# Designing a nanobody against a bacterial DUF4911 protein

The target is a bacterial protein containing DUF4911, a domain of unknown function; the sequence shown may be just one domain of it. The site combines one face of a helix with the C-terminal loop that follows.

Target sequence: MPINETKIYHIKVIRNDISYLRWTIESYDGMAVVSTLDPKAALLEIKVAAGCENIFINLIRSLIQHEHIQIDLGCNIL

Starting nanobody: EVQLVESGGGTVQPGGSLRLSCEVSGTGFIILQLGWDRQAPGKQRELVATIDTDGNTDYADSVKGRFAISRDKDKNTVYLEMNNLKPEDTAVYYCDVFRVPRSTGRAKPSWGQGTQVTVSS

Backbone model:
Amino acid sequence: MPINETKIYHIKVIRNDISYLRWTIESYDGMAVVSTLDPKAALLEIKVAAGCENIFINLIRSLIQHEHIQIDLGCNIL
Amino acid sequence: EVQLVESGGGTVQPGGSLRLSCEVSGTGFIILQLGWDRQAPGKQRELVATIDTDGNTDYADSVKGRFAISRDKDKNTVYLEMNNLKPEDTAVYYCDVFRVPRSTGRAKPSWGQGTQVTVSS
């Protein structure tokens, strides 16, 4: 059996987009929880429910491609 | 730099099957998701199927139960098995890699050149 676990993503966005991003992500019932780790740097933590990772990534791609929201995932690459 | 090499397209009759392949190569990025998009003439490109690095899949409603996406972790190759093909599946199919370049950290999609799938009687 695969191990189900919450996936955690850290993203940076433009500060003005924080409210919209939180609202949009949390509108997907049960998919993810958004916490603001550093509002000045617009650093968000997103805890994605097990099995919802693909749906979450699809949403991120739509936000970048169709809504032109700048999303930086570089803090997950070390 | 990412390189995408698609294959497997062609012409089939309704009810037929095809298997698309895409070999993904290159360095300097991490992959978040692999997939297939399609674009029919006069239509917007649509996401058909995706698979993440853990093997979780998602499908457009129009292809559920007929298409199956899979990957070969050893070769970074993604496949699309298309069964019970219908005329409305006619489109150019694009390999789709959603990646995070190490140089910028900004997630972005990359697409191949596309391979034509035509379903006609």

Numbering runs sequentially along each chain, without an antibody scheme. The target helix presents N54, I57, N58, I60, R61, I64 and Q65, and the loop spans Q70 to L78. All structures and outcomes here are computational predictions, and none has been measured in an experiment.

Each step mutates the binder and compares the result with the current lead, initially the starting nanobody.

## Step 1: Positions 33 and 54

The mutations are Q to H at position 33 (CDR1) and D to S at position 54 (CDR2). Q33 hydrogen-bonds to target N54, N58 and R61 and touches I57; D54 pairs with target K7 near the like-charged E53. The variant ranks about level, so the lead stands. H33 loses the bonds to target N54, while S54 trades its salt bridge for a hydrogen bond to target E53. Gains and losses may cancel.

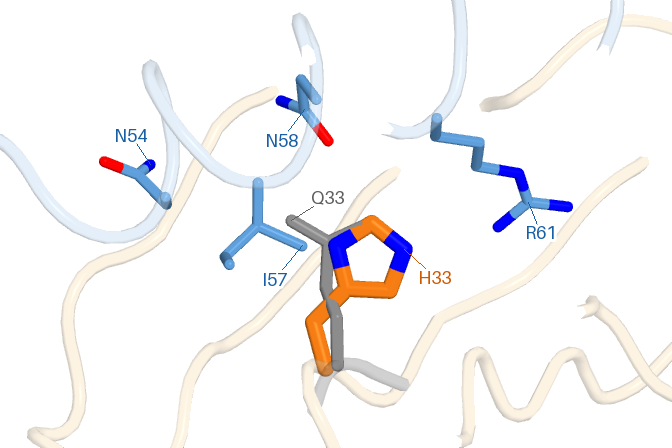
Q to H at position 33 beside target N54, I57, N58 and R61, with the old side chain gray, the new one orange and target residues blue. Throughout, dashed lines are the polar contacts of just the one model drawn; the text goes by what most predictions agree on, which may be fewer bonds.

## Step 2: Positions 50 and 98

T to S at position 50 (CDR2) accompanies F to Y at position 98 (CDR3). T50 hydrogen-bonds to target N54, and F98 rests against target I57, I60, R61 and I64. The calculation disfavors the pair and finds no reliable binding arrangement. An added hydroxyl may suit this largely nonpolar patch poorly.

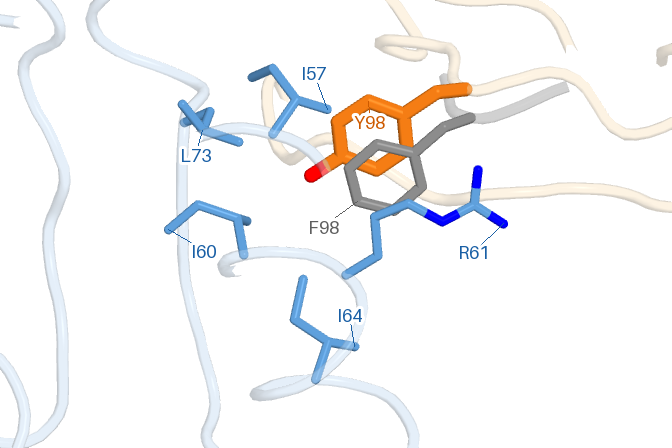
F to Y at position 98, overlaid on the lead's pose near target I57, I60, R61, I64 and L73.

## Step 3: Positions 98 and 105

This step makes F to D at position 98 and G to A at position 105, in CDR3. F98 covers the helix, while G105 bonds backbone to backbone with target L73 and G74. The variant ranks worse and cannot be placed confidently. Burying a carboxylate among isoleucines is a plausible cost.

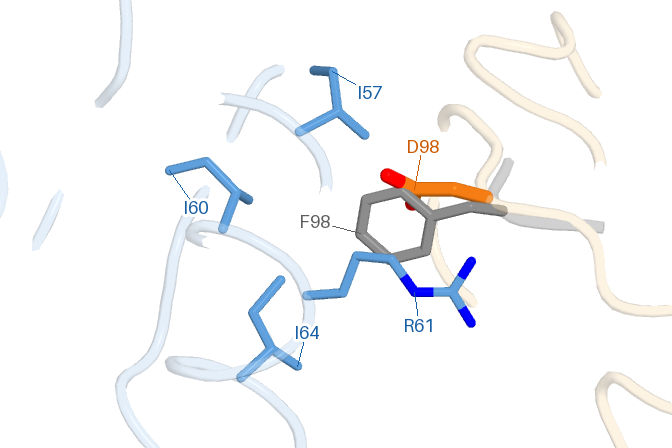
F to D at position 98, superimposed on the lead's pose by target I57, I60, R61 and I64.

## Step 4: Positions 30, 32, 96 and 106

CDR1 takes I to L at position 30 and L to M at position 32; CDR3 takes D to E at position 96 and R to S at position 106. I30 touches target I77, L32 touches I57, D96 salt-bridges R61, and R106 grazes Q70 and I71. The combination is inferior by the score. Its placement is uncertain, leaving the cause unresolved.

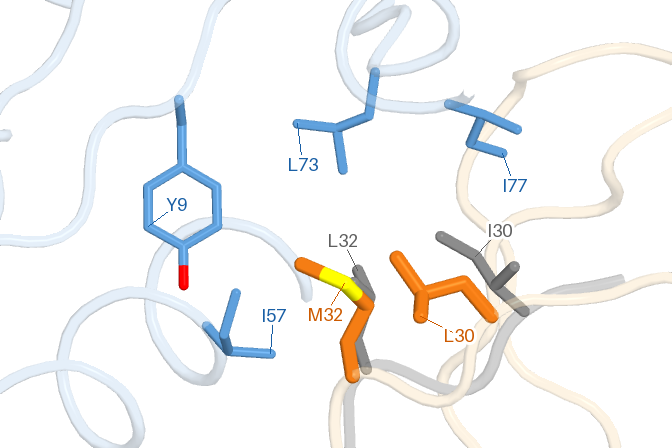
L to M at position 32 and I to L at position 30, with target Y9, I57, L73 and I77.

## Step 5: Positions 101 and 109

Two CDR3 prolines change: P to F at position 101 and P to I at position 109. P101 brushes target I77, and P109 contacts target Q65. This design is predicted to bind much more tightly and becomes the current lead.

F101 finds no lasting partner, but I109 lies against target R61 and I64, probably extending the nonpolar cover of the helix. Binder I30, L47 and R106 gain contacts with target L78, R61 and Q70, respectively, while L32 leaves target I57, and Q33 and T50 lose bonds to target N54. Either proline replacement could contribute.

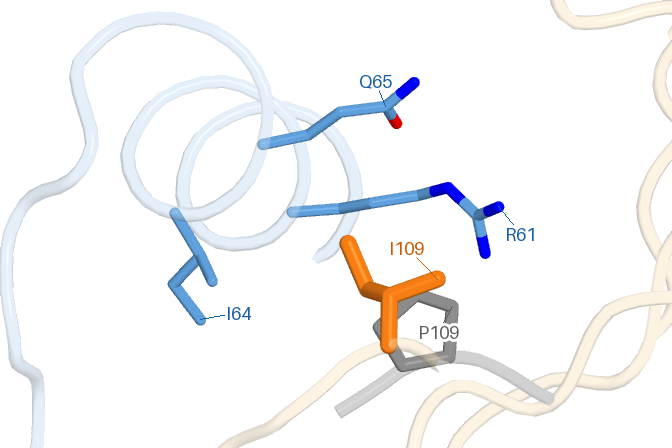
P to I at position 109, next to target R61, I64 and Q65.

## Step 6: Positions 50, 96, 105 and 107

The mutations are T to S at position 50, D to S at position 96, G to R at position 105 and A to M at position 107. T50 skims the helix, D96 salt-bridges target R61, and G105 and A107 make backbone bonds to target L73 and I71. The variant ranks better, and all four are carried forward.

M107 keeps its backbone bond and reaches target I60, I64, I71 and L73, apparently filling space between helix and loop. R105 adds packing on target L73 and hydrogen bonds to the loop backbone. S96 hydrogen-bonds to target R61, while S50 remains peripheral. Better grip on the loop likely helps, though no mutation is isolated.

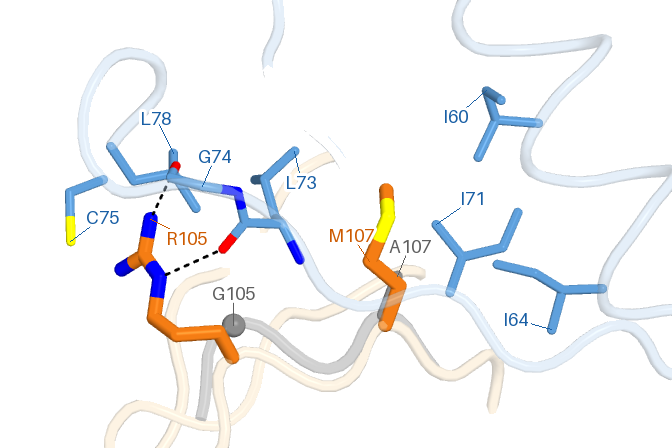
G to R at position 105 and A to M at position 107, among target I60, I64, I71, L73, G74, C75 and L78.

## Step 7: Positions 105 and 109

R to W at position 105 comes with I to L at position 109. R105 bonds to the backbone of target L73 and G74; I109 contacts target R61, I64 and Q65. The change is computed to be unfavorable. W105 retains packing and the main-chain bond but loses arginine's additional bonds. L109 misses target I64, and binder M107 leaves target I60. Both helix and loop seem less well held.

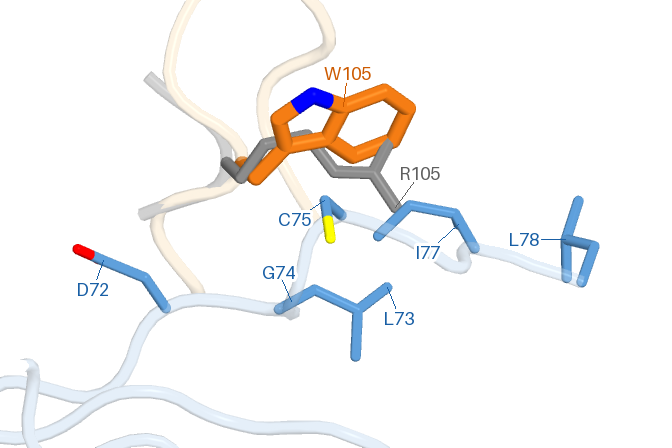
R to W at position 105, alongside target D72, L73, G74, C75, I77 and L78.

## Step 8: Positions 30 and 96

Here the mutations are I to L at position 30 and S to A at position 96. I30 now has no persistent contact, and S96 hydrogen-bonds to target R61. The lead remains superior by the score. L30 reaches target L78, but A96 lacks the hydroxyl for R61. Binder L47, M107 and I109 each lose a helix contact, which may outweigh the gain.

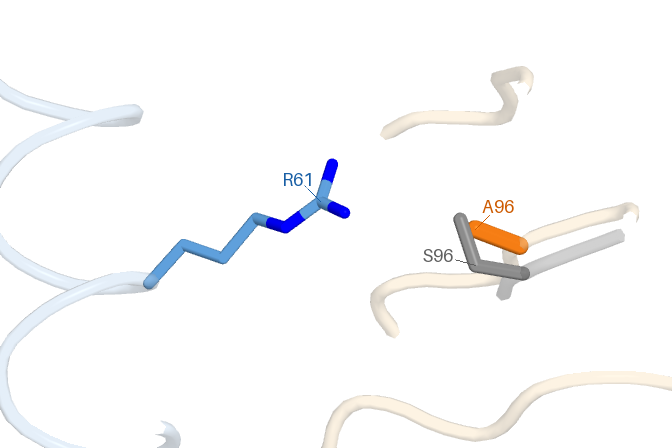
S to A at position 96, beside target R61.

## Step 9: Positions 98 and 109

F to T at position 98 joins I to L at position 109. Both original residues contact target R61 and I64, and F98 also covers I57 and I60. Predicted binding is far weaker. The binder shifts, T98 keeps only target I57, and L109 loses I64. New hydrogen bonds to target N54 apparently cannot replace that packing.

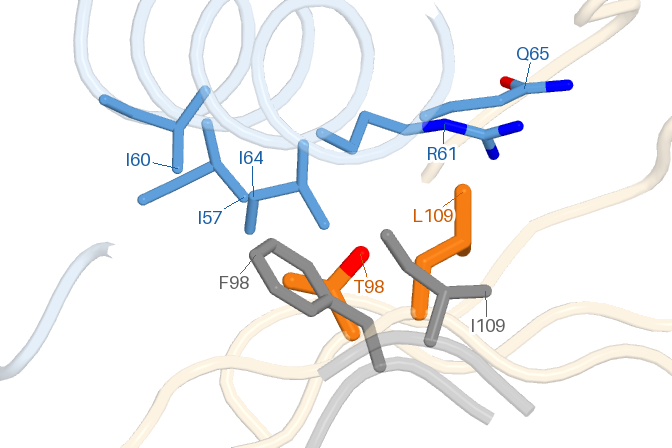
F to T at position 98 and I to L at position 109, facing target I57, I60, R61, I64 and Q65.

## Step 10: Positions 98 and 105

The step combines F to L at position 98 with R to G at position 105. F98 lies on the helix, and R105 holds target L73 and G74. It ranks worse. L98 only grazes the helix, and G105 retains just the backbone bond to target L73. Nonpolar character alone may be insufficient at 98 without the ring's breadth.

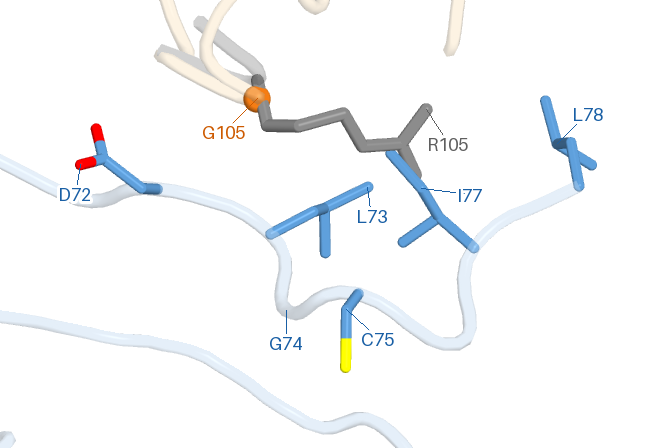
R to G at position 105, near target D72, L73, G74, C75, I77 and L78.

## Step 11: Positions 30 and 58

I to V at position 30 is paired with D to G at position 58 (CDR2). I30 lacks a steady partner, and D58 hydrogen-bonds to target N58. The calculation favors this variant, making it the current lead. V30 contacts target L78, G58 has no stable contact, and binder M107 loses target I60. These changes do not clearly explain the gain, since L30 also reached L78 in step 8.

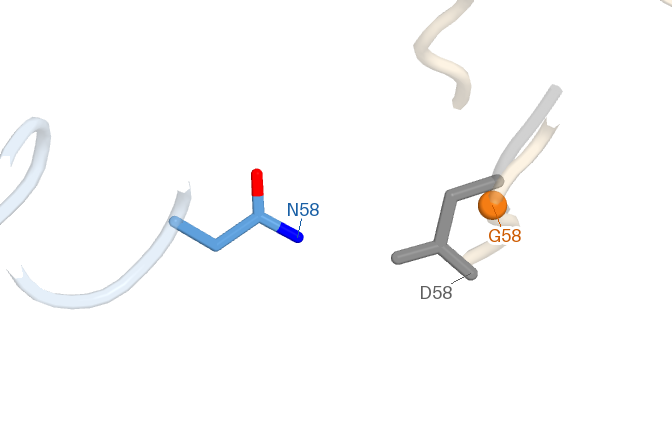
D to G at position 58, opposite target N58.

## Step 12: Positions 96, 105, 106 and 109

The mutations are S to Y at position 96, R to L at position 105, R to Y at position 106 and I to D at position 109. S96 bonds to target R61, and I109 lies on the helix. In this lead R105 also reaches target N76 and L78, and R106 salt-bridges target D72. The result ranks far worse.

Y96 packs against target R61 and D109 salt-bridges it, but D109 loses I64 and Q65. L105 forfeits arginine's extra hydrogen bonds, Y106 loses the charge pair, and binder M107 separates from target I71. The loosened loop probably accounts for part of the drop.

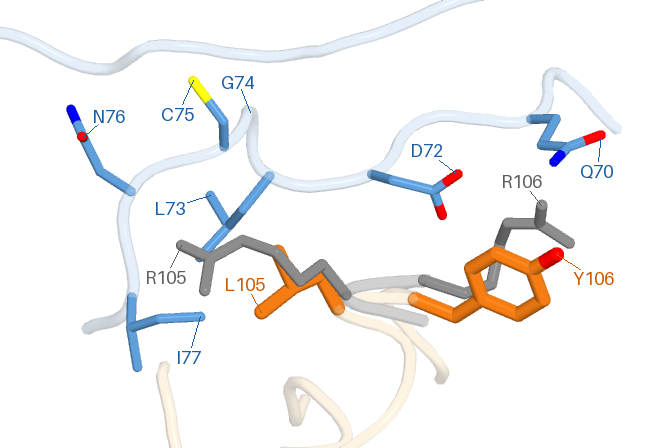
R to L at position 105 and R to Y at position 106, along target Q70 and D72 through I77.

## Step 13: Positions 52 and 107

D to Y at position 52 (CDR2) accompanies M to I at position 107. D52 hardly meets target N54, while M107 contacts target I64, I71 and L73. The pair is strongly disfavored by the calculation. I107 keeps the same partners and Y52 adds helix contacts, although binder R105 loses its bond to target N76. The contacts leave so large a drop unexplained.

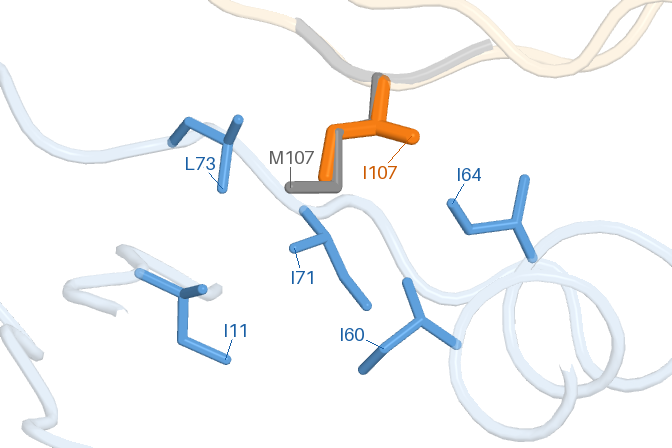
M to I at position 107, amid target I11, I60, I64, I71 and L73.

## Step 14: Positions 29 and 56

This step makes F to Y at position 29 (CDR1) and N to E at position 56 (CDR2). F29 has no regular target contact, and N56 brushes target N54. The ranking is essentially unchanged, and neither is kept. Both replacements stay just as peripheral, which likely explains the tolerance.

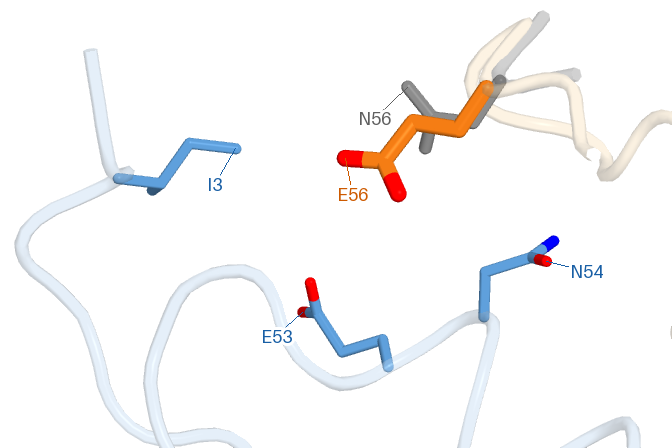
N to E at position 56, near target I3, E53 and N54.

## Step 15: Positions 31 and 33

CDR1 receives I to T at position 31 and Q to E at position 33. I31 makes no steady contact; Q33 hydrogen-bonds to target N58. The variant ties with the lead, which is retained. T31 stays free and E33 merely skims the helix, suggesting that the N58 bond matters little. Binder R105 also loses its bond to target N76.

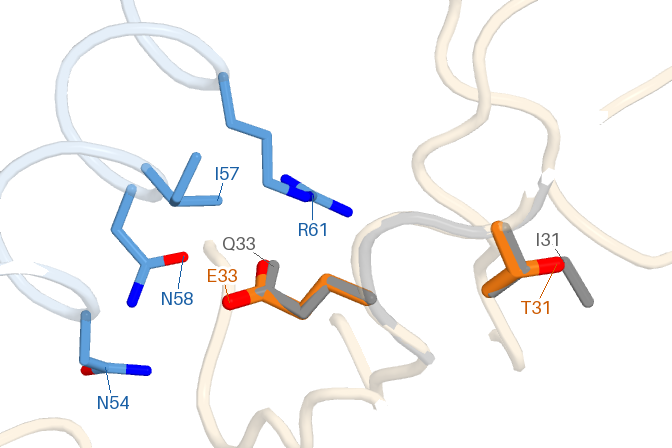
Q to E at position 33 and I to T at position 31, with target N54, I57, N58 and R61.

## Step 16: Positions 57 and 98

T to I at position 57 (CDR2) comes with F to K at position 98. T57 grazes target N54, and F98 covers the helix isoleucines. The design is far inferior by the score, with no dependable pose. Lysine would bring charge onto a nonpolar patch beside the positive target R61, a likely penalty.

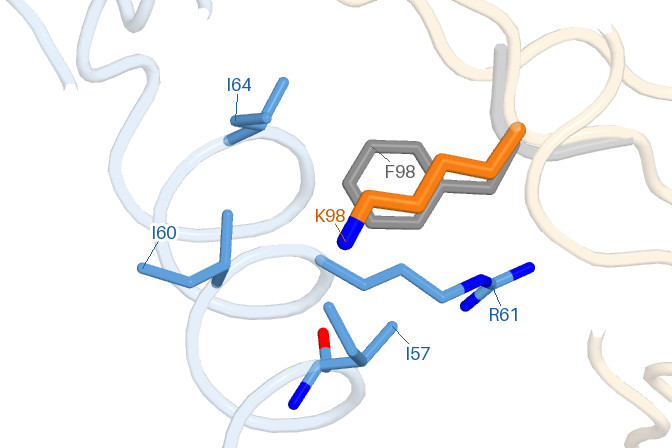
F to K at position 98, laid over the lead's pose at target I57, I60, R61 and I64.

## Step 17: Positions 54 and 56

The mutations are D to N at position 54 and N to E at position 56. D54 no longer has a steady partner, and N56 lightly touches target N54. The calculation is indifferent, so the lead stays. Binder N54 remains unengaged and E56 only brushes target I3 and N54, so charge at this edge seems unimportant.

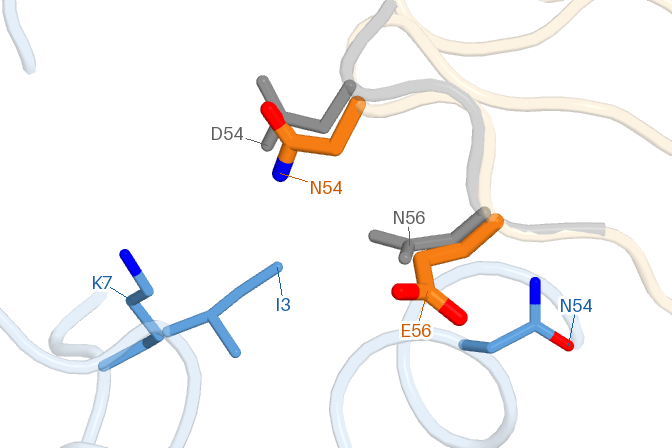
N to E at position 56 and D to N at position 54, near target I3, K7 and N54.

## Step 18: Positions 50, 98, 102 and 105

S to G at position 50, F to D at position 98, R to F at position 102 and R to L at position 105 are made together. S50 and R102 graze target N58 and L78, respectively; F98 sits on the helix and R105 on the loop. The combination is computed to be highly unfavorable. No convincing complex emerges, perhaps because helix packing and loop bonding are disrupted at once.

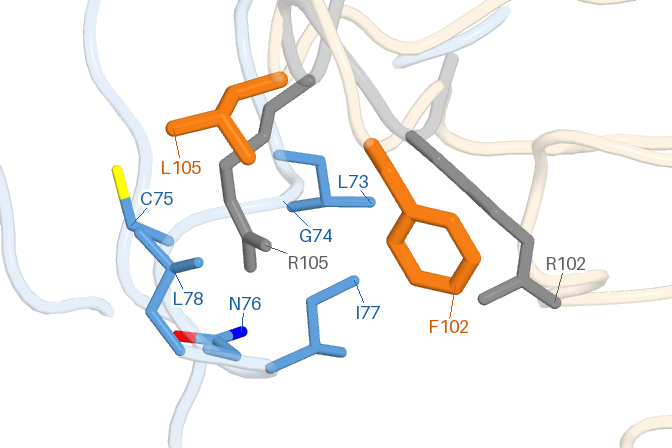
R to L at position 105 and R to F at position 102, beside target L73 through L78.

## Step 19: Positions 100 and 105

V to L at position 100 (CDR3) is combined with R to K at position 105. Both original residues contact target L73 and L78, and R105 bonds to the backbone of L73, G74 and N76. The variant is predicted to bind much more weakly. Both replacements lose target L78, and K105 keeps only its main-chain hydrogen bond. Binder M107 gains target I60 but loses I64 and L73. Lysine's charge probably cannot substitute for arginine's multiple hydrogen-bond donors, though L100 may share the cost.

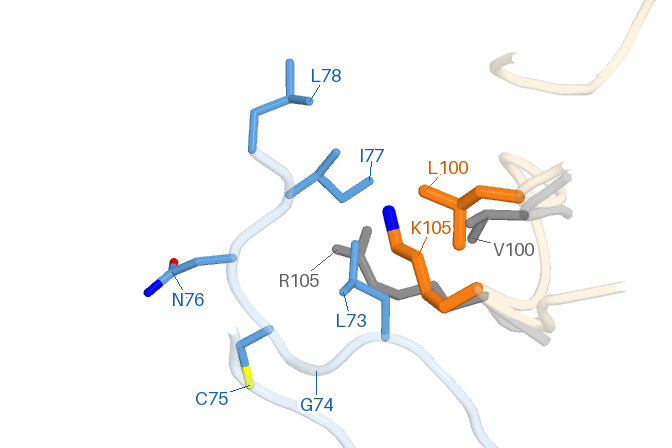
R to K at position 105 and V to L at position 100, next to target L73 through L78.

## The final design

The best design is the step 11 lead, carrying the mutations from steps 5, 6 and 11. It ranks far better than the start, and its interface is predicted with confidence.

Final nanobody: EVQLVESGGGTVQPGGSLRLSCEVSGTGFVILQLGWDRQAPGKQRELVASIDTDGNTGYADSVKGRFAISRDKDKNTVYLEMNNLKPEDTAVYYCSVFRVFRSTRRMKISWGQGTQVTVSS

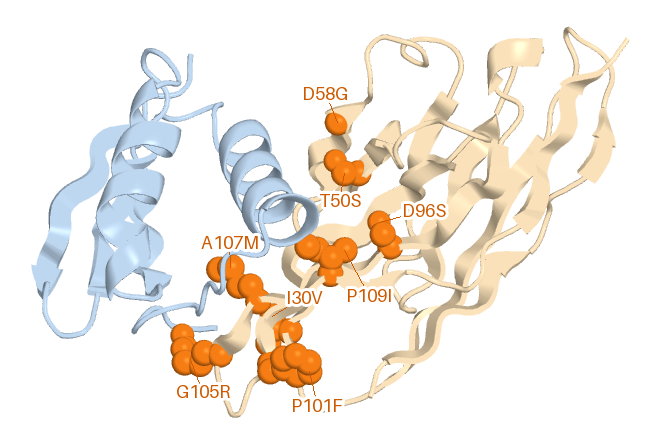
The final complex, with the target pale blue, the binder pale orange and side chains that differ from the start as orange spheres.

## What this target wants

The predictions favor a CDR3 that holds both helix and loop, although mutations were always combined and individual roles remain inferred. On the helix, they favor a broad nonpolar ring at binder position 98 over target I57, I60, R61 and I64, with branched I109 alongside. Target R61 takes a hydrogen bond from binder S96, a salt bridge from framework D37 and packing from L47.

On the loop, they favor binder R105 for hydrogen bonds to the target backbone and R106 for its charge pair with target D72. Flexible, nonpolar M107 bridges target I64, I71 and L73, while compact V100 and V30 meet target L78.

Binder positions 29, 31, 33, 54 and 56 appear tolerant of the substitutions tried. The calculations argue against replacing F98, especially with a charged or small residue, against giving up R105, and against trading I109's contact with target I64 for extra polar bonds.